Engineer: The target is a YlxR family protein from Mesomycoplasma, and the binder is an antibody Fv.

Target sequence: MKNNKSYSRKCIFTGEILEIDKLLRFTKNKSNIVIFDKDKNLQGRGSYLKNDFEIVTKALDKKSFNRSFKMNISKENYEELRKEVILFYGKN

Starting design: VH: QVQLVQSGAELKKPGASVKLSCKASGYTFTDFFISWVKQATGQGLEWIGEIQPDSGRTYYNEKFKGRATLTADKSTSTAYMELRSLRSEDSAVYFCARETDDNYFDIWGTGTTVTVSS VL: DIQMTQSPSSLSASVGDRVTITCKASDHINKKLAWYQQKPGQAPRLLISGASTLQTGVPSRFSGSGTGKDYTLTISSLQPEDFATYYCQQVLLSPYTFGGGTKVEIK

The predicted pose of the binder on its target:
Amino acid sequence: MKNNKSYSRKCIFTGEILEIDKLLRFTKNKSNIVIFDKDKNLQGRGSYLKNDFEIVTKALDKKSFNRSFKMNISKENYEELRKEVILFYGKN
Amino acid sequence: QVQLVQSGAELKKPGASVKLSCKASGYTFTDFFISWVKQATGQGLEWIGEIQPDSGRTYYNEKFKGRATLTADKSTSTAYMELRSLRSEDSAVYFCARETDDNYFDIWGTGTTVTVSS
Amino acid sequence: DIQMTQSPSSLSASVGDRVTITCKASDHINKKLAWYQQKPGQAPRLLISGASTLQTGVPSRFSGSGTGKDYTLTISSLQPEDFATYYCQQVLLSPYTFGGGTKVEIK
């Protein structure tokens, strides 16, 4: 069994504190682009959303990362994240 | 002076359609969702659905899906709700409301009364 | 869908009274709850967001509390302009459902 850290984080959209396996992770790279960290293995500060398709897509539509990462995230970045989330959940 | 100004009262017969408007001013229209809410005379509030004006994406209360259509015109900062196949129970005041990023309805429109009578 | 049960449906009170209105959700809503005031012939007005955050311009006699499924709106000293109908609304998951309302009337 691998060393898995079990920890809790706040969903930035609902405010719920959930164990990490109930959350999706997003991080900001050095170019200030928000990345969907679906394997939870990228470096950097994370922002988390409850692992629920409606919650995640609504949070993207409401530009929730602007507050959590304290910057204006581009419309293009949000649309790319939305596409990745749709694929992640197997929806077209 | 953020405000939502709604179209005037409508008198309709059963089976007809109505299209209500909600004109936004005093803020950037494409930054906020617009929700629509029904209030039958002397009754409570019922959420109909919402639209993201920037993308045109809509989300509906299942009760109204198939009869209600939400649209937005970015060039005029106006949201619309069309309700088809009107019935007497559709007689109500219909409100539009601006949603905050946290989904609270912080600014409400003036309301439009729709009366459906045979 | 998350159902919101609001009680009482109506109450009679005098100016100066402490009024408490309750709202129970059918599932945990994590303080994603709003309170609205509506006077006859008017649109609702947002009073409280996030279960307890008072909106700008709302008098400090209004307060909200609660967690999980159970929430309250309190008016500490009722004023003549507070006679209205009050609604709770959950905003965690669509459809964003309202409570049935509480009409506060002059005794």

How does this design sit on the target?

Analyst: All structures and outcomes here are computed, with nothing measured at the bench. Binder residues carry H: or L: for the heavy or light chain, target residues have no prefix, and numbering is sequential along each chain.

The heavy chain covers a charged helical stretch. H:Phe33 lies against Lys58, Asp61 and Lys62, which form salt bridges with H:Glu50, H:Arg57 and H:Glu99, respectively. H:Asn103 hydrogen-bonds to Lys62, and H:Asp102 pairs with Arg67. The light chain reaches Glu54, Lys58 and the backbone from Phe13 to Gly15.

Engineer: What does L:N30S do in CDR-L1?

Analyst: It ranks worse than the start, which remains the running best. L:Asn30 hydrogen-bonds to the backbone of Thr14 and Gly15 and rests against Glu16. Serine may be too short to make those bonds, though the variant has no reliable pose to confirm that.

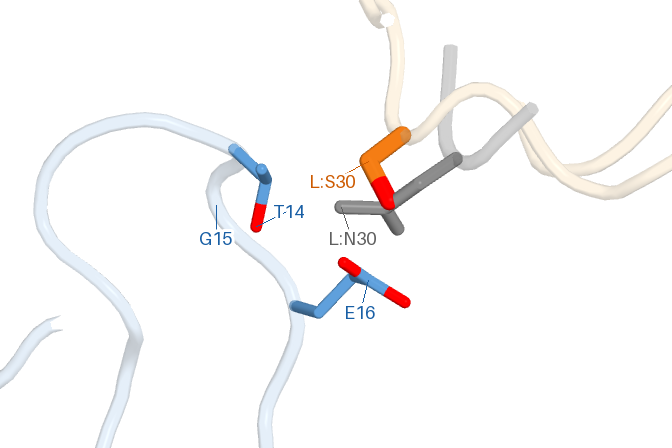
L:N30S beside Thr14, Gly15 and Glu16, with the old side chain in gray, the new one in orange and target residues in blue. Throughout, dashed lines are the polar contacts of just the one model drawn; the discussion ignores those that don't recur across predictions.

Engineer: And H:T100D, in CDR-H3?

Analyst: That is a better predicted binder and becomes the running best. Both residues bond to Lys62 through their own backbone. Elsewhere, H:Glu99 gains a salt bridge to Lys58, while H:Tyr59 loses its packing against that lysine. Extra negative charge may suit this lysine-rich patch, but the unchanged direct contact doesn't explain the gain.

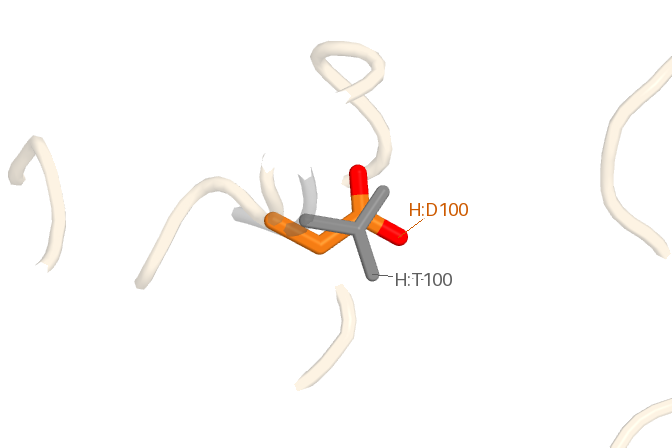
Close-up of the H:T100D substitution.

Engineer: What about H:Q52N+H:N103Y+L:Y96A?

Analyst: The combination ranks worse and is dropped. The pose shifts, and H:Asn52 only grazes Asp61, where glutamine packs against it. H:Tyr103 trades the hydrogen bond to Lys62 for one to Ser64 and leans on Phe13 and Lys62. L:Ala96 lacks the hydroxyl that bonds to Lys58. The new contacts apparently don't offset the losses, but no single substitution can be blamed.

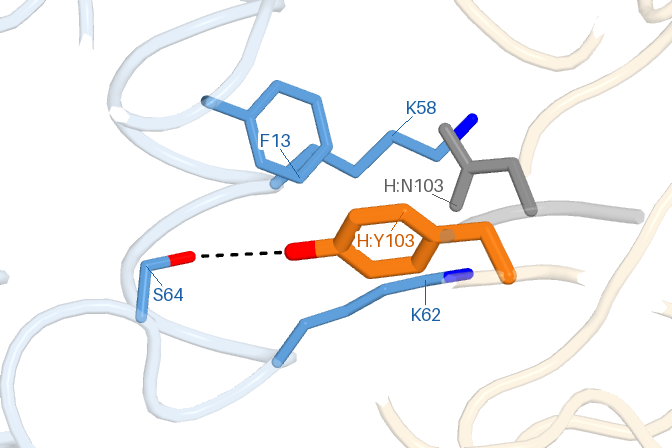
H:N103Y with Phe13, Lys58, Lys62 and Ser64.

Engineer: How does H:Q52E+L:N30K+L:L93I fare?

Analyst: It ranks far worse, with no dependable placement on the target. In the running best, H:Gln52 touches Asp61, L:Asn30 bonds to the Thr14 backbone, and L:Leu93 lies against Ile55. Glutamate might repel Asp61, and lysine is a poor mimic of a short amide, but their effects can't be separated.

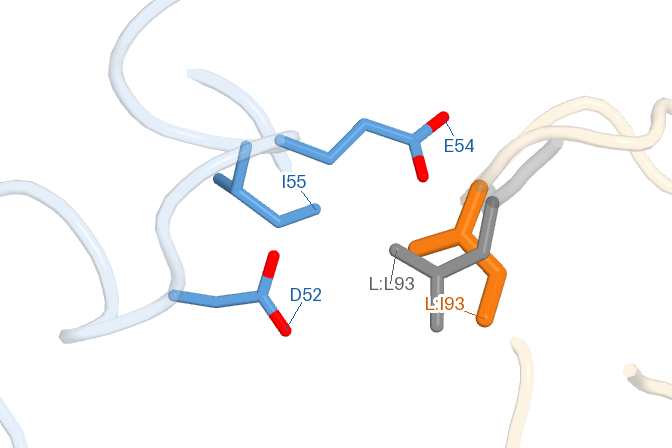
L:L93I near Asp52, Glu54 and Ile55, with the variant laid onto the earlier design's pose.

Engineer: What happens with H:E99F?

Analyst: It makes a poorer predicted binder. H:Glu99 in CDR-H3 pairs with both Lys58 and Lys62, which an uncharged ring cannot do. The binder adopts a different pose, in which the phenylalanine just brushes Asn72. The acid probably helps set the orientation, and it stays.

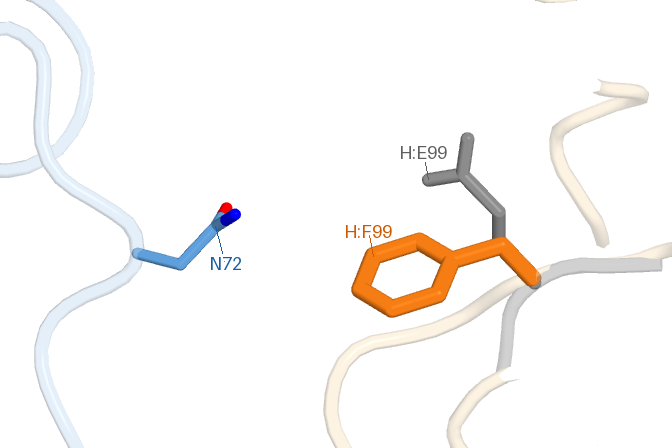
H:E99F near Asn72, with the old binder laid onto the new pose.

Engineer: And H:N103Y by itself?

Analyst: Alone, it ranks far worse. It removes the amide that bonds to Lys62, and no clear pose emerges. The ring may crowd that site. Tyrosine does find a place in the earlier triple variant, so its cost seems to depend on the surrounding residues.

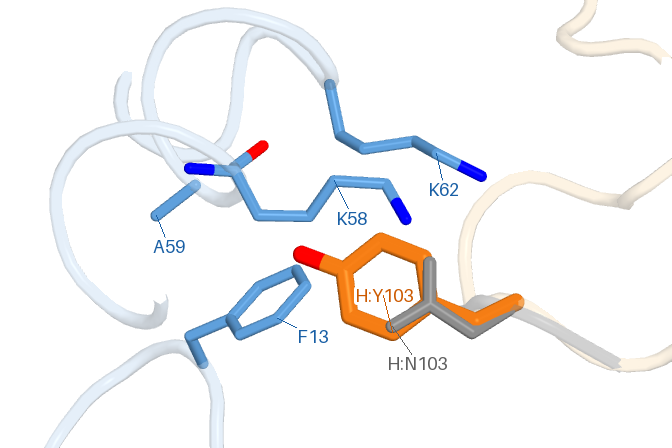
H:N103Y overlaid on the earlier design's pose, with Phe13, Lys58, Ala59 and Lys62.

Engineer: What comes of H:F33Y+H:R57V+H:N103R?

Analyst: A far poorer predicted binder, whose position on the target is uncertain. Valine cannot keep the salt bridges from H:Arg57 to Asp61 and Glu79, and H:Arg103 would bring positive charge toward Lys62. H:Tyr33 adds a hydroxyl to the ring lying on the helix, with an effect this variant can't isolate.

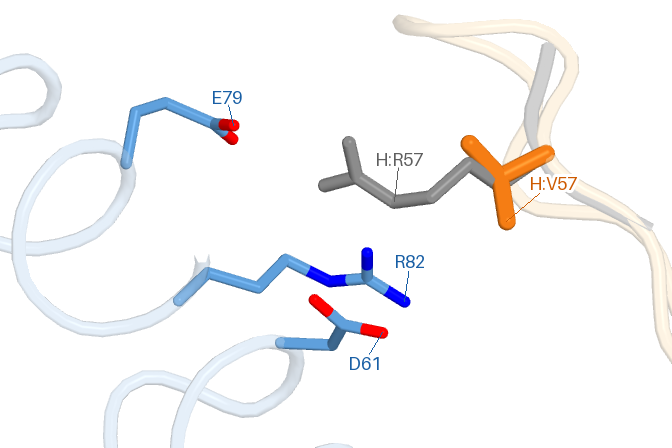
H:R57V overlaid on the earlier design's pose, with Asp61, Glu79 and Arg82.

Engineer: How about H:E50A+H:R57L+H:N103S?

Analyst: This ranks far worse too, and its contacts can't be read with confidence. It removes the CDR-H2 charges that pair with Lys58, Asp61 and Glu79, and shortens a partner of Lys62. Plausibly, too much of the target's charge is left unmatched.

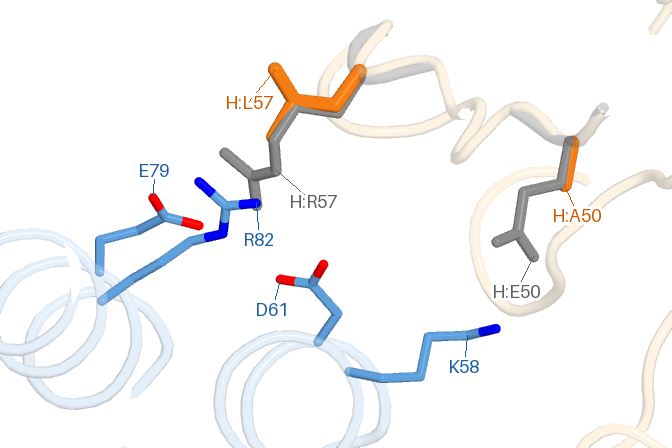
H:R57L and H:E50A overlaid on the earlier design's pose, with Lys58, Asp61, Glu79 and Arg82.

Engineer: And H:F33V+H:N103E+L:L92E?

Analyst: It is a far poorer predicted binder, so the running best still carries only H:T100D. No pose is trustworthy. Valine would cover less of the helix than H:Phe33, and glutamate puts a charge where L:Leu92 rests on Thr14. H:Glu103 could in principle pair with Lys62, but it doesn't rescue this combination.

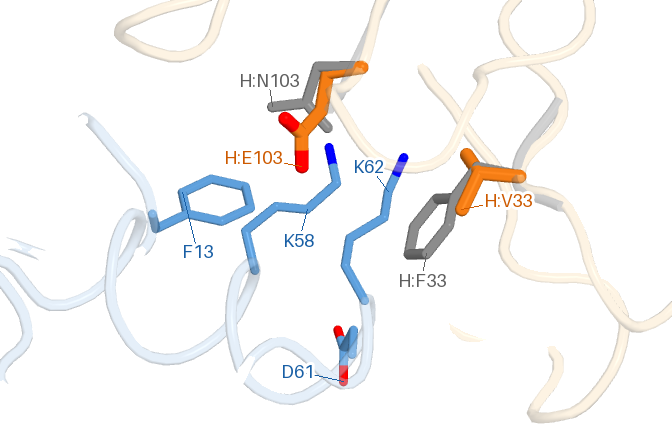
H:N103E and H:F33V overlaid on the earlier design's pose, with Phe13, Lys58, Asp61 and Lys62.

Engineer: What does H:F33Y do by itself?

Analyst: It ranks better and joins H:T100D in the running best. The CDR-H1 ring still lies against Lys58, Asp61 and Lys62, and its hydroxyl now bonds to Asp61. H:Asp31 gains a salt bridge to Lys63, although H:Arg57 loses its bridge to Glu79 and H:Tyr59 its bond to Asp61. Adding a polar contact while keeping the packing likely helps. The trouble in the earlier variant containing H:F33Y therefore probably comes from its companions.

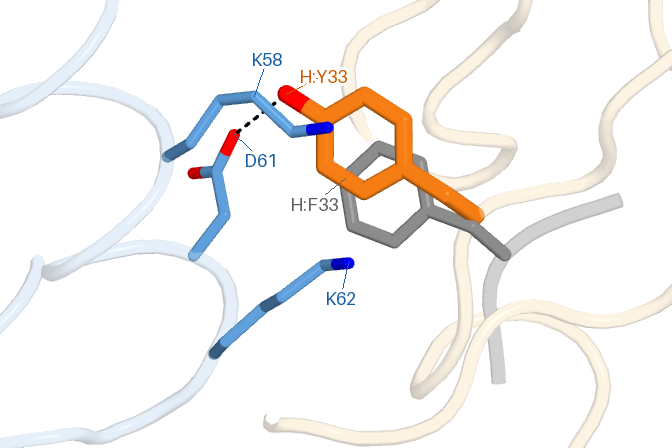
H:F33Y with Lys58, Asp61 and Lys62.

Engineer: What about L:K32V in CDR-L1?

Analyst: That ranks far worse and yields no convincing pose. L:Lys32 donates a hydrogen bond to the Phe13 backbone and lies along Thr14. Valine has neither the reach nor a side-chain donor, which may leave this edge of the interface unanchored.

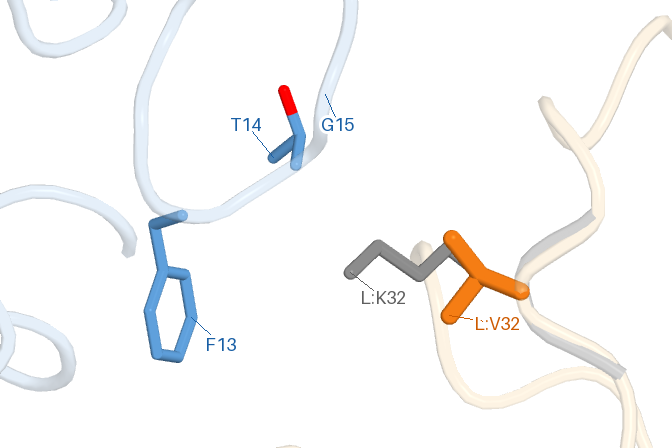
L:K32V overlaid on the earlier design's pose, with Phe13, Thr14 and Gly15.

Engineer: And L:L93F in CDR-L3?

Analyst: The variant is a poorer predicted binder, so leucine stays. L:Leu93 by now hardly reaches Ile55, whereas phenylalanine presses against Thr57, Asp61 and Arg82. But the pose shifts, breaking the bridge from H:Asp31 to Lys63 and the bonds from L:Asn30 to the target's backbone. The added packing seems not to repay those losses.

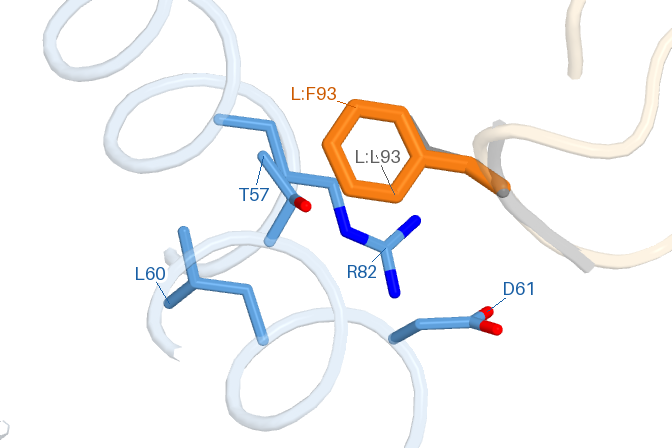
L:L93F with Thr57, Leu60, Asp61 and Arg82, with the old binder laid onto the new pose.

Engineer: Where does H:D31E+H:Y59L+H:D100S land?

Analyst: It ranks worse than the running best. H:Glu31 keeps the charge but not the salt bridge to Lys63. H:Leu59 still touches Glu54 but lacks tyrosine's contact with Lys58, and L:Ser94 loses its hydrogen bond to Glu54. H:Ser100 retains the backbone bond to Lys62. The contacts point toward the first two substitutions, though neither is isolated.

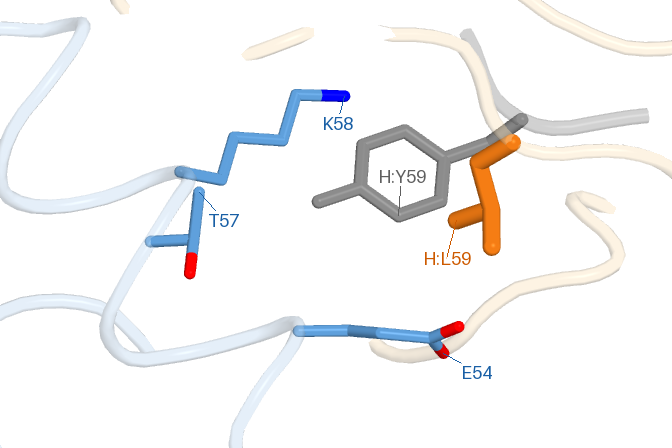
H:Y59L with Glu54, Thr57 and Lys58.

Engineer: What does H:D100Y give?

Analyst: A far poorer predicted binder with no settled pose, so aspartate stays. Its bond to Lys62 uses the backbone, which tyrosine also has, so the contacts offer no explanation. A bulky ring might disturb the shape of CDR-H3.

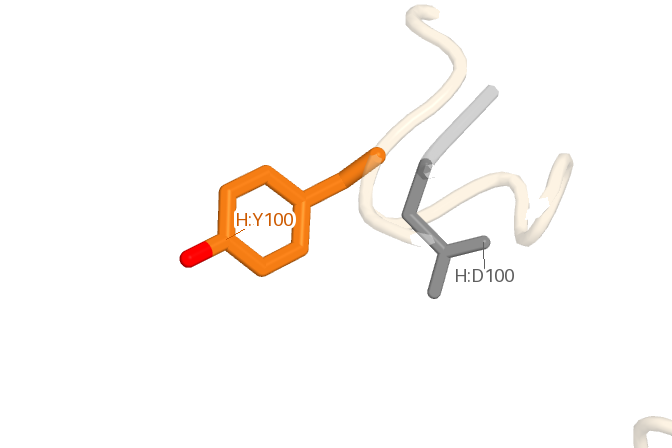
Close-up of the H:D100Y substitution.

Engineer: And H:Q52F+H:D100N+H:D102E?

Analyst: This ranks far better and becomes the running best. H:Phe52 lies against Asp61 as glutamine does, offering a broader face. H:Asn100 keeps the backbone bond to Lys62, so a negative charge there appears dispensable. The longer H:Glu102 keeps the salt bridge to Arg67 and also packs along it, while H:Asp101 gains its own bridge to that arginine. H:Asp54 comes near the like-charged Glu79, a possible cost. Fuller engagement of Arg67 is a plausible reason for the gain, but the credit belongs to the set.

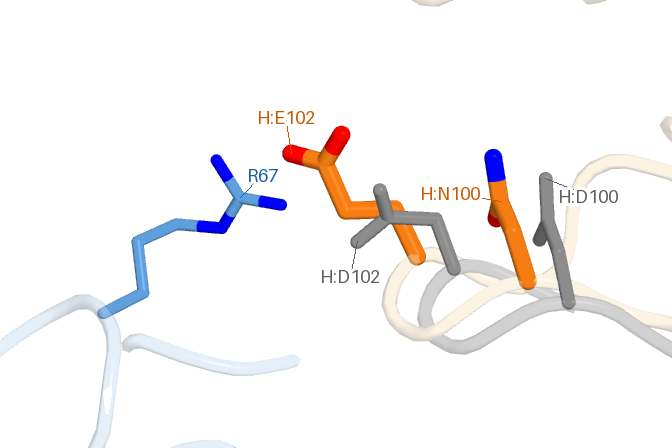
H:D102E and H:D100N with Arg67.

Engineer: Which design is best overall?

Analyst: The one carrying H:F33Y+H:Q52F+H:T100N+H:D102E relative to the start. It ranks far better than the starting design, and its interface is predicted with confidence.

Final design: VH: QVQLVQSGAELKKPGASVKLSCKASGYTFTDFYISWVKQATGQGLEWIGEIFPDSGRTYYNEKFKGRATLTADKSTSTAYMELRSLRSEDSAVYFCARENDENYFDIWGTGTTVTVSS VL: DIQMTQSPSSLSASVGDRVTITCKASDHINKKLAWYQQKPGQAPRLLISGASTLQTGVPSRFSGSGTGKDYTLTISSLQPEDFATYYCQQVLLSPYTFGGGTKVEIK

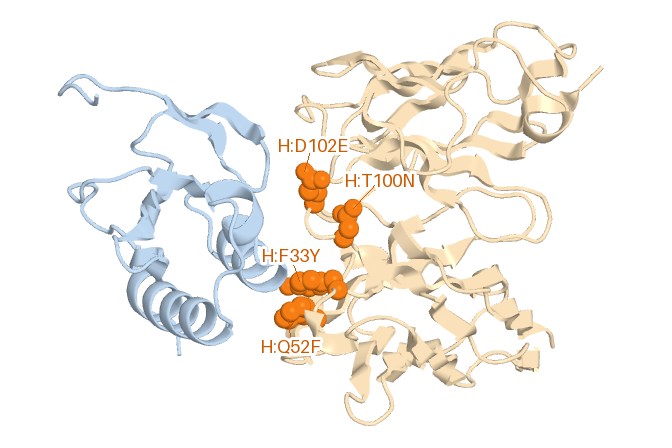
The whole final complex, with the target in pale blue, the binder in pale orange and side chains that differ from the start as orange spheres.

Engineer: So what does this target want from a binder?

Analyst: The predictions favor matched charges around an aromatic core. Acids at H:50, H:99 and H:31 meet Lys58, Lys62 and Lys63, acids at H:101 and H:102 meet Arg67, and H:Arg57 pairs with Asp61. Tyrosine at H:33 both packs and hydrogen-bonds, with H:Tyr59 and H:Phe52 also lying on the helix, though the phenylalanine is supported only as part of a combination. Compact polar residues suit H:100 and H:103. On the light chain, L:Asn30 and L:Lys32 hold the backbone from Phe13 to Gly15, while L:Ser94 and L:Tyr96 bond to Glu54 and Lys58.

The predictions disfavor shortening those CDR-L1 side chains, stripping out the central salt bridges, and placing large rings at H:99, H:100, H:103 or L:93. Added bulk seems to pay only where the existing pose and most of its polar contacts survive.